The target is an HTH hxlR-type domain-containing protein, a member of a helix-turn-helix family. The site considered here spans helices, strands and their connecting loops, mixing charged side chains with hydrophobic ones.

Target sequence: MKKTKLSSTNQVNKTYLEDVCMGAYALGIIGSRWKFSIFFYLKDRPMRFSELKQSVQGITERMLALNLTEMERDKLLTRTVFAEVPVRVVYELTPIGMALTPVWDQLGNWGMQHKDIVSEDESKSM

Starting antibody Fv: VH: QVQLVQSGAEVKKPGASVKVSCKASGYGFTDDWFHWVRQAPGQGLEWMGRIVPVGGYAKYAPRLQDRVTMTRDTSTSTVYMELSSLRSEDTAVYYCARTRTPKYDYWGQGTTVTVSS VL: DVVMTQSPLSLPVTLGQPASISCKSSQSLGSDPDFYLLNWFQQRPGQSPRRLIYWATNRDSGVPDRFSGSGSGTDFTLKISRVEAEDVGVYYCMQYLKIPYTFGQGTRLEIK

Predicted complex (target, then binder):
Amino acid sequence: MKKTKLSSTNQVNKTYLEDVCMGAYALGIIGSRWKFSIFFYLKDRPMRFSELKQSVQGITERMLALNLTEMERDKLLTRTVFAEVPVRVVYELTPIGMALTPVWDQLGNWGMQHKDIVSEDESKSM
Amino acid sequence: QVQLVQSGAEVKKPGASVKVSCKASGYGFTDDWFHWVRQAPGQGLEWMGRIVPVGGYAKYAPRLQDRVTMTRDTSTSTVYMELSSLRSEDTAVYYCARTRTPKYDYWGQGTTVTVSS
Amino acid sequence: DVVMTQSPLSLPVTLGQPASISCKSSQSLGSDPDFYLLNWFQQRPGQSPRRLIYWATNRDSGVPDRFSGSGSGTDFTLKISRVEAEDVGVYYCMQYLKIPYTFGQGTRLEIK
Repeated sequence: MKKTKLSSTNQVNKTYLEDVCMGAYALGIIGSRWKFSIFFYLKDRPMRFSELKQSVQGITERMLALNLTEMERDKLLTRTVFAEVPVRVVYELTPIGMALTPVWDQLGNWGMQHKDIVSEDESKSM
Repeated sequence: QVQLVQSGAEVKKPGASVKVSCKASGYGFTDDWFHWVRQAPGQGLEWMGRIVPVGGYAKYAPRLQDRVTMTRDTSTSTVYMELSSLRSEDTAVYYCARTRTPKYDYWGQGTTVTVSS
Repeated sequence: DVVMTQSPLSLPVTLGQPASISCKSSQSLGSDPDFYLLNWFQQRPGQSPRRLIYWATNRDSGVPDRFSGSGSGTDFTLKISRVEAEDVGVYYCMQYLKIPYTFGQGTRLEIK
């Protein structure tokens, strides 16, 4: 648990302003590269934990479980448990989680443009 | 009781557009996915696309994506499917479906669209 | 597109006898055992479709236990252990692994 220092009026005002800034709020919800990768696979279909672990390259089970728990807490996905077969857990984006699609698309577009600019600058420097 | 009530039958000429409505009753309109599925006379089912009302984000079958638009009006809990540049092959019953596996599966009564010259 | 092929397309059955409908996909509908993105739908005459089975094997709420789904990979089966009069209609399998979601051609079940 990160505790904000009990602090001056200036710190309280700054914290309040950050709490009402919707861009900062959104970054607090989605600001993990693992969440983007998990979204990338779940946007197309529901998946089991094992399928996500296999698909998201480089993620550990601990990091996958942590990010899925946070995404569930933030209502970006639902977790469905079937107890009657060997435990089966299925993850699926919620409607609000799916509504992130245009946001992620625009981030990807910006990332591509930025990468191209950096590559062009390296070519011109030669 | 959850119901999906679609707009009435339509007769159109080739080249026209049709806009079919699907009004959802009950709560949770923004918590759902809505799909459009059509069925030509004597034929099977064809998925046309889906819309997520909370953001208005839609995804379409590639074969139809240049002619289909799906929208919603959250104030009236209504989703719409508009198909442009109609052809005789577009004659079908058009269904809206509110579905989320495994939670629920609700279908509208269907809207007959007839395209004839 | 993922092609879904059903057989038979017409299935006459005597009341009380079992019925079996095959559905084959042009590619695997899942990589994890016992989790395949295939649904079965029933369309009674003059009615809208209704989901019977989701994820290949799970009965939807309110579906009688005489309906069961099985299969894996590319081969799936819907079984009705004892056909009743209300089972008349057309049955469709559908994949939703890849857009566009696609249905089989349908199997018309009739009482002979």

Every structure and binding verdict here comes from prediction; nothing is measured. Binder residues carry VH or VL, unprefixed residues are the target's, and numbering is sequential along each chain. Each candidate is made from and compared with the parent, the best design so far.

Problem: Does VL p.Phe35Tyr reduce binding to the target?

Solution: Yes, it sharply reduces predicted binding. In CDR-L1, VL Phe35 rests against Pro46, Met47, Arg48, Glu51 and Val90. The added hydroxyl may be hard to accommodate there, but the candidate cannot be placed reliably on the target, so the cause is uncertain. The parent stays.

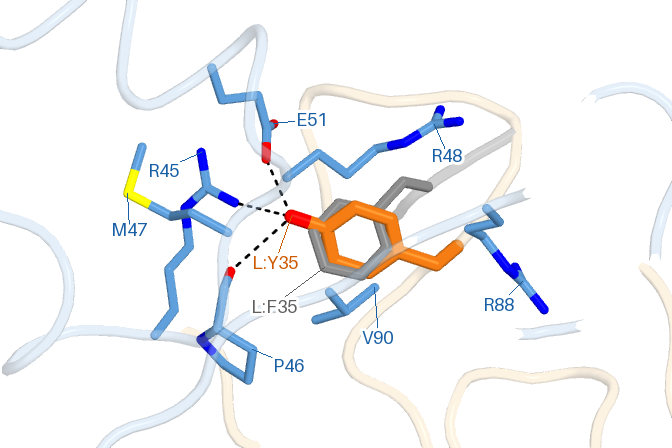
VL p.Phe35Tyr is shown near Pro46, Arg48 and Val90, with the old side chain gray, the new one orange and target residues blue. The close-ups each come from a single predicted structure, whose polar contacts are dashed; the text counts only contacts that most of the models share.

Problem: Does VL p.Asp34Tyr + VL p.Phe35Pro render the binder less effective at binding the target?

Solution: Yes, far less effective, by prediction. In the parent, the backbone of VL Asp34 hydrogen-bonds to Arg88. Proline next door removes the aromatic ring and may distort that backbone, but no dependable complex emerges to show it. Both swaps are dropped.

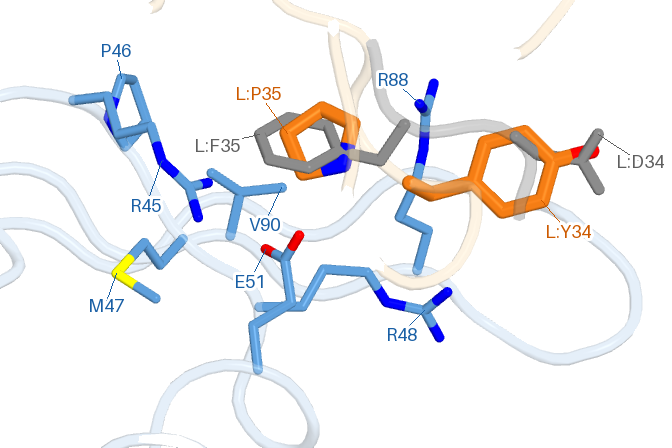
VL p.Asp34Tyr + VL p.Phe35Pro appears with Pro46, Arg48, Arg88 and Val90.

Problem: For binding to the target, is VL p.Leu97Tyr an upgrade or a downgrade?

Solution: A predicted upgrade, and the new parent. VL Leu97 in CDR-L3 leans on Arg45; tyrosine keeps that contact and adds a backbone hydrogen bond to it. An aromatic face plausibly suits arginine's flat, charged end. Elsewhere, VH Pro102 meets Thr80, and the VL Ser31 backbone bonds to Glu51.

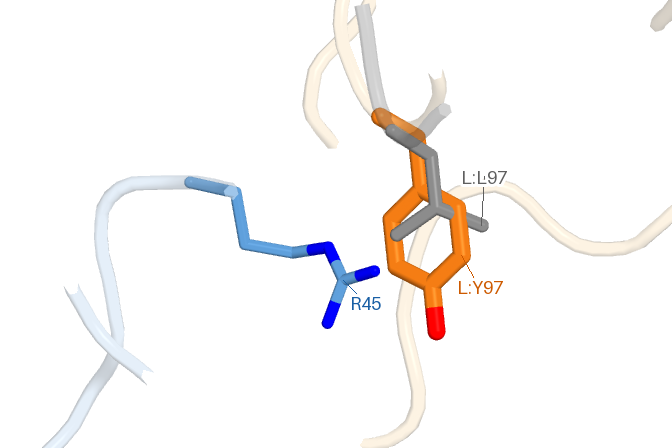
VL p.Leu97Tyr is drawn beside Arg45.

Problem: Does VH p.Thr30Asn + VH p.Asp31Glu + VL p.Tyr96Thr reduce binding?

Solution: No, it increases predicted binding, and all three swaps carry forward. Both CDR-H1 positions only graze Pro95, before and after. VL Tyr96 lies against Pro46, whereas threonine merely brushes Arg45. VL Trp55 now reaches Pro46, while VH Pro102 leaves Thr80. The smaller side chain may let the loops resettle, but no single swap can be credited.

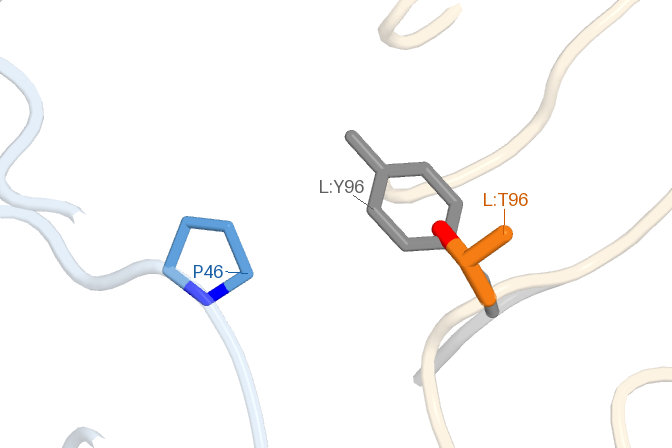
VL p.Tyr96Thr is shown with Pro46.

Problem: Does VH p.Val54Phe + VH p.Tyr57His + VL p.Trp55Phe render the binder less effective?

Solution: Yes, it is predicted to be much less effective, so the parent stands. In CDR-H2, phenylalanine at VH 54 keeps Ile96 but trades Pro95 for Ala99, and histidine at VH 57 keeps target Thr101 but loses Met98 and Pro102. In CDR-L2, the smaller ring at VL 55 holds Phe82 and Val90 but gives up Pro46 and Thr80. Reduced aromatic coverage is a likely cost.

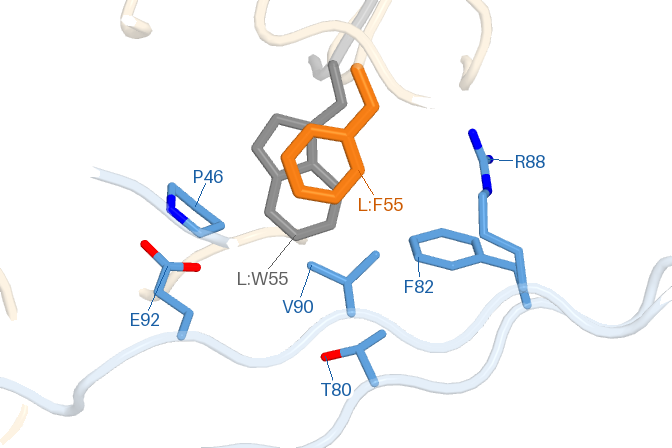
VL p.Trp55Phe appears among Pro46, Thr80, Phe82 and Val90.

Problem: Is the VL p.Tyr97Phe variant an upgrade or a downgrade?

Solution: Neither; predicted binding moves sideways, and the parent is retained. Phenylalanine still lies against Arg45, though the backbone hydrogen bond disappears. The hydroxyl seems dispensable.

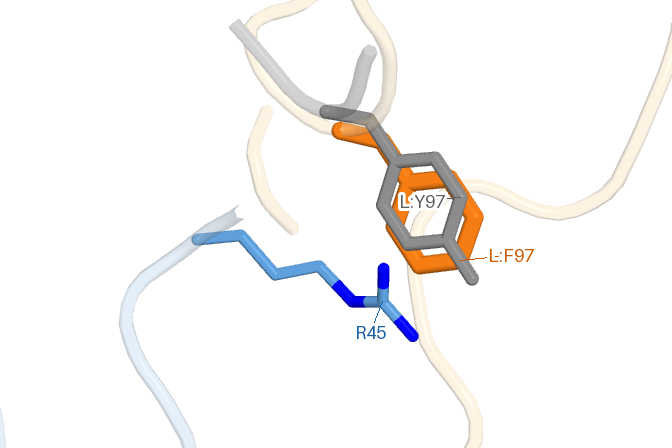
VL p.Tyr97Phe is drawn beside Arg45.

Problem: Does VH p.Trp33Tyr + VL p.Tyr97Phe reduce binding?

Solution: No, computed binding increases, and this candidate becomes the parent. VH Trp33 in CDR-H1 covers Pro95 and Met98. Tyrosine retains both, adds Thr94, and hydrogen-bonds to the backbone of Leu93 and Thr94. VL Phe97 keeps its packing and, here, its backbone bond with Arg45, while framework VL Tyr54 gains Phe82. Since the VL swap alone is neutral, the gain probably comes from VH Tyr33, whose hydroxyl can pair with exposed backbone.

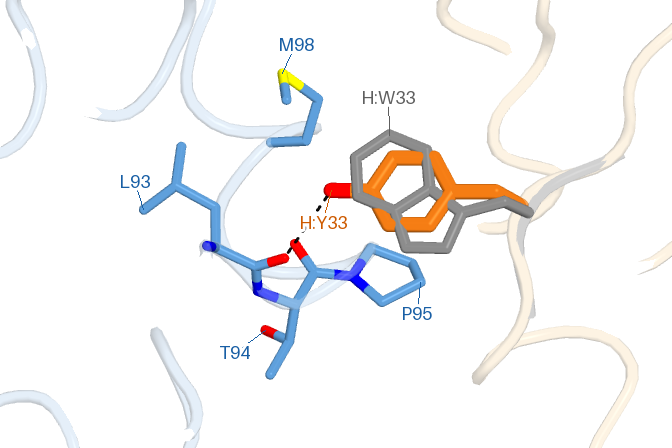
VH p.Trp33Tyr is shown with Leu93, Thr94, Pro95 and Met98.

Problem: Does VH p.Tyr57Ser + VL p.Phe35Lys + VL p.Asn58Tyr render the binder less effective?

Solution: Yes, far less effective in the prediction, and it is discarded. Serine at VH 57 loses hold of the helix bearing Met98, Thr101 and Pro102. VL Lys35 forms a salt bridge with Glu51 but abandons Pro46 and Val90, while VL Tyr58 adds hydrogen bonds to Glu84 and Arg88. The new polar links apparently cannot repay the lost packing.

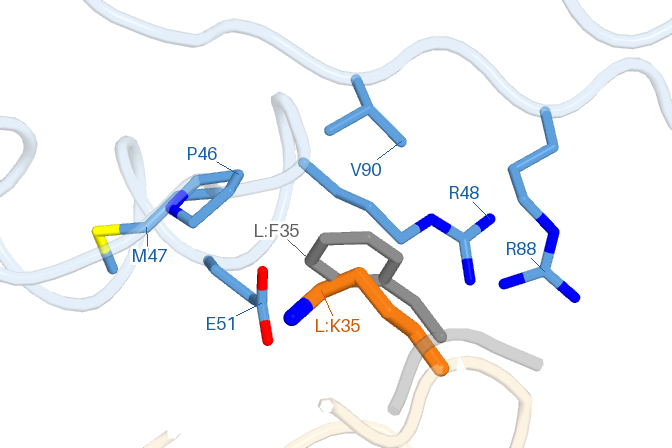
VL p.Phe35Lys appears with Pro46, Arg48, Glu51 and Val90.

Problem: Is VL p.Phe35Met + VL p.Phe97Leu an upgrade or a downgrade?

Solution: A large predicted downgrade, leaving the parent in place. Methionine keeps Pro46 and Val90 but exchanges Arg48 for Met47, and leucine scarcely reaches Arg45. VL Asp32 also loses its hydrogen bond to Ser50. Each swap takes a ring away from an arginine, suggesting that hydrophobicity alone is insufficient.

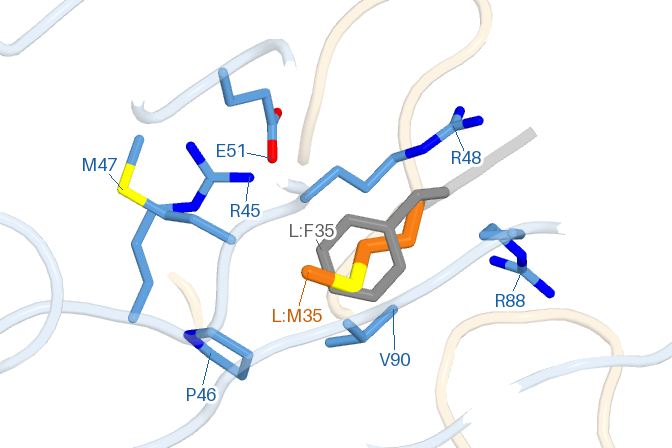
VL p.Phe35Met is drawn among Pro46, Met47, Arg48 and Val90.

Problem: Does VH p.Tyr33Leu + VH p.Thr101Leu + VL p.Thr57Asp reduce binding?

Solution: Yes, modelled binding falls, and the swaps are dropped. VH Leu33 retains only Met98, with no hydroxyl to offer the target backbone. In CDR-H3, VH Leu101 touches Glu92 but loses threonine's hydrogen bond to it. A new salt bridge from VL Asp57 to Arg88 seems too little compensation.

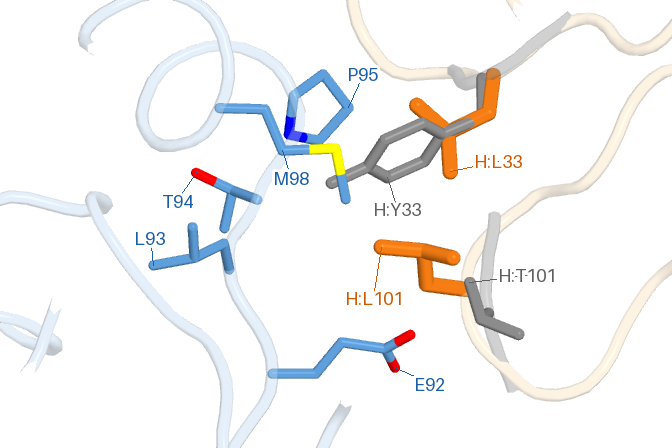
VH p.Tyr33Leu + VH p.Thr101Leu is shown with Glu92, Leu93, Thr94, Pro95 and Met98.

Problem: Does VH p.Tyr33Gln + VH p.Tyr57His render the binder less effective?

Solution: Yes, it is expected to be far less effective, so the parent remains. Glutamine finds no stable contact where VH Tyr33 engages Leu93 through Pro95 and Met98. Histidine only skims target Pro102. Together, the swaps appear to release much of the VH grip on this helix.

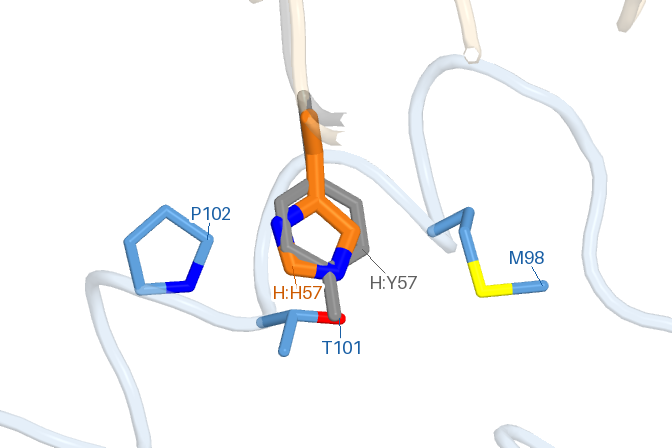
VH p.Tyr57His appears with target Met98, Thr101 and Pro102.

Problem: Is the VH p.Thr101Asn variant an upgrade or a downgrade?

Solution: Neither; it is a predicted sideways move and is not adopted. Asparagine, also small and polar, preserves both the packing and the hydrogen bond with Glu92. VH Tyr33 loses its bond to the Thr94 backbone without evident cost.

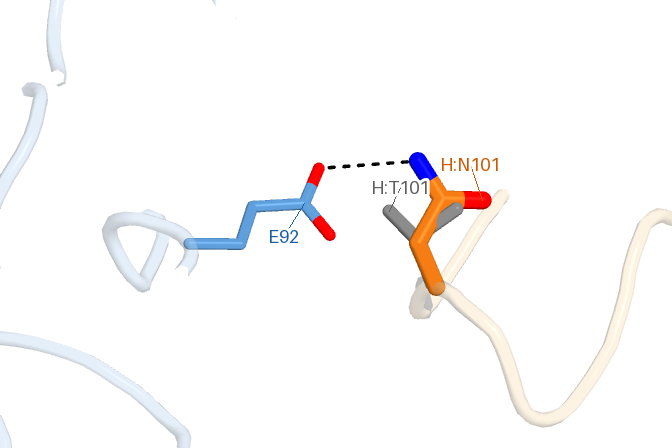
VH p.Thr101Asn is drawn beside Glu92.

Problem: Does VL p.Ser31Arg + VL p.Phe35Val + VL p.Thr57Trp reduce binding?

Solution: Yes, predicted binding drops steeply, and the parent stays. VL Arg31 replaces serine's hydrogen bonds to Glu51 with a salt bridge, but brings positive charge near Arg45. VL Val35 reaches only Val90, and VL Asp32 loses Arg48 and Ser50. Disruption across CDR-L1 probably outweighs the packing of VL Trp57 against Arg88.

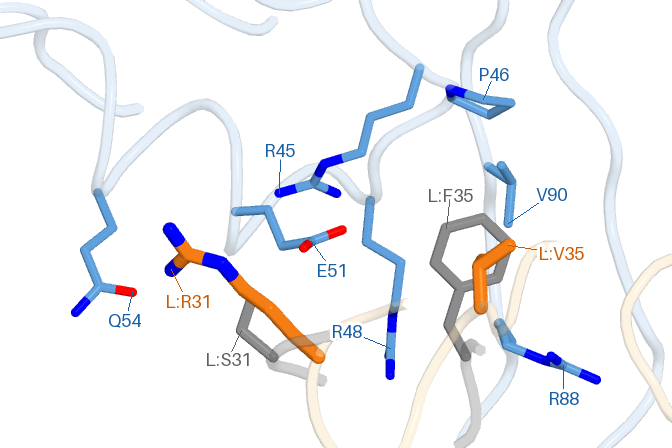
VL p.Ser31Arg + VL p.Phe35Val is shown with Arg45, Arg48, Glu51 and Val90.

Problem: Does VL p.Thr57Tyr render the binder less effective?

Solution: No, it is predicted to be about equally effective. Both side chains hardly meet Arg88, suggesting that this CDR-L2 position lies at the rim of the interface. The parent keeps threonine.

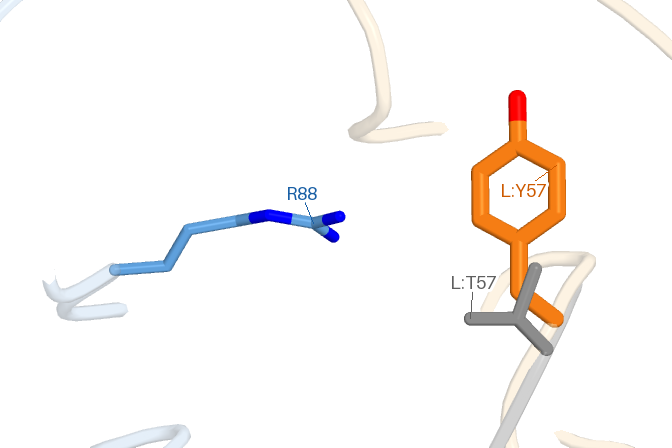
VL p.Thr57Tyr appears near Arg88.

Problem: Is the VL p.Asn58Tyr variant an upgrade or a downgrade?

Solution: Neither; computed binding stays about level, and the parent is unchanged. Tyrosine keeps asparagine's contact with Phe82, reaches Glu84, and hydrogen-bonds to Glu84 and Arg88. The contacts do not explain the lack of gain, though exposed hydrogen bonds often just replace those to water.

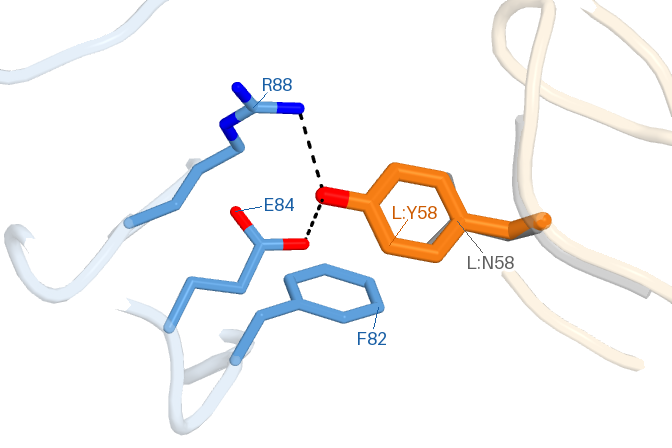
VL p.Asn58Tyr is drawn with Phe82, Glu84 and Arg88.

Problem: Does VH p.Pro102Asn + VL p.Asp32Tyr reduce binding?

Solution: Yes, it reduces predicted binding and is set aside. VH Asn102 stays against Thr80 and adds a hydrogen bond to it. VL Tyr32 gives up aspartate's salt bridge to Arg48, bond to Ser50 and contact with Glu51, making only a backbone bond to Arg48. The lost charge pairing is the likelier cause, although neither swap is tested alone.

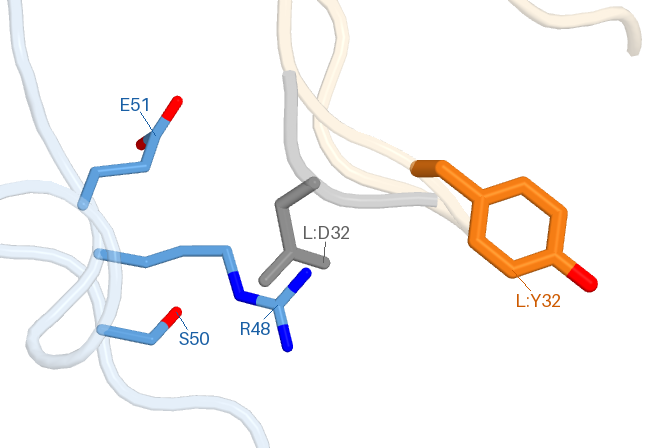
VL p.Asp32Tyr is shown with Arg48, Ser50 and Glu51.

Problem: Does VH p.Glu31Asp + VH p.Tyr33Phe + VL p.Phe35Tyr render the binder less effective?

Solution: Yes, less effective as modelled, and the parent holds. VH 31 still only grazes Pro95. VH Phe33 preserves the packing but, lacking a hydroxyl, loses the bonds to Leu93 and Thr94. VL Tyr35 bonds to the Pro46 backbone instead of packing against that residue, and VL Asp32 loses Ser50 and Glu51. Either aromatic swap could contribute.

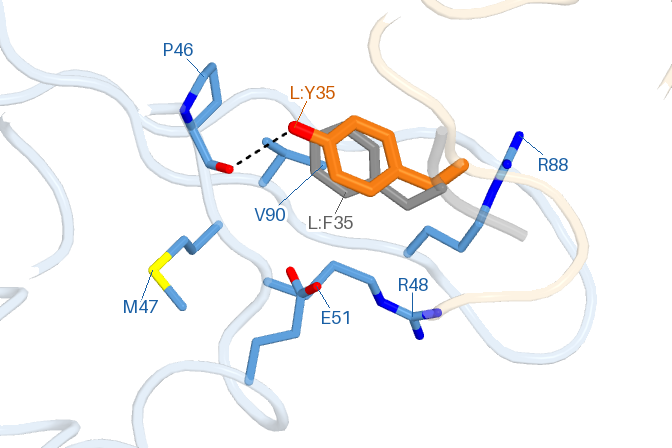
VL p.Phe35Tyr appears among Pro46, Arg48, Glu51 and Val90.

The best design overall differs from the start by VH p.Thr30Asn + VH p.Asp31Glu + VH p.Trp33Tyr + VL p.Tyr96Thr + VL p.Leu97Phe. Its predicted binding is far better than the start's, with moderate confidence in the modelled interface.

Final Fv: VH: QVQLVQSGAEVKKPGASVKVSCKASGYGFNEDYFHWVRQAPGQGLEWMGRIVPVGGYAKYAPRLQDRVTMTRDTSTSTVYMELSSLRSEDTAVYYCARTRTPKYDYWGQGTTVTVSS VL: DVVMTQSPLSLPVTLGQPASISCKSSQSLGSDPDFYLLNWFQQRPGQSPRRLIYWATNRDSGVPDRFSGSGSGTDFTLKISRVEAEDVGVYYCMQTFKIPYTFGQGTRLEIK

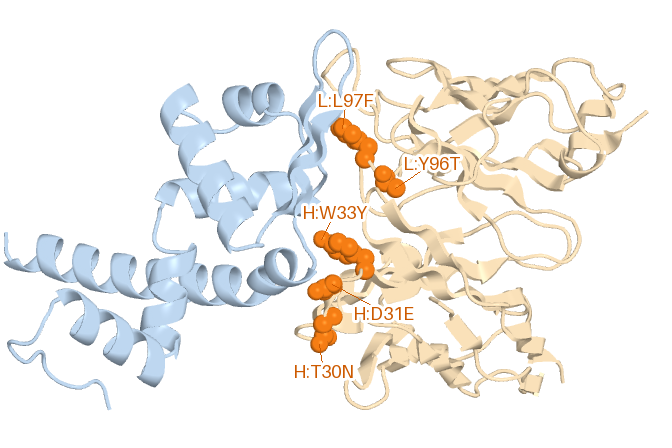
The final complex shows the target in pale blue and the binder in pale orange, with side chains that differ from the start as orange spheres.

What, then, does this target want? The predictions favor aromatic rings supported by well-placed polar groups. On VH, they favor Tyr33, which combines packing around target Pro95 with hydrogen bonds to the target backbone, and VH Tyr57 along the adjoining helix. Threonine or asparagine at VH 101 suits Glu92.

On VL, they favor phenylalanine at position 35 among Pro46, Arg48 and Val90, with VL Asp32 pairing with Arg48 and VL Ser31 bonding to Glu51. They also favor the broad ring of VL Trp55 and either phenylalanine or tyrosine at VL 97 against Arg45. VL 57 and VL 58 accept tyrosine without predicted benefit.

The predictions argue most consistently against replacing VL Phe35, where even an added hydroxyl is costly. On the less direct evidence of combined swaps, they also disfavor removing the VH Tyr33 hydroxyl or the VL Asp32 charge, shrinking VH Tyr57 or VL Trp55, and giving up aromatic packing in exchange for new salt bridges.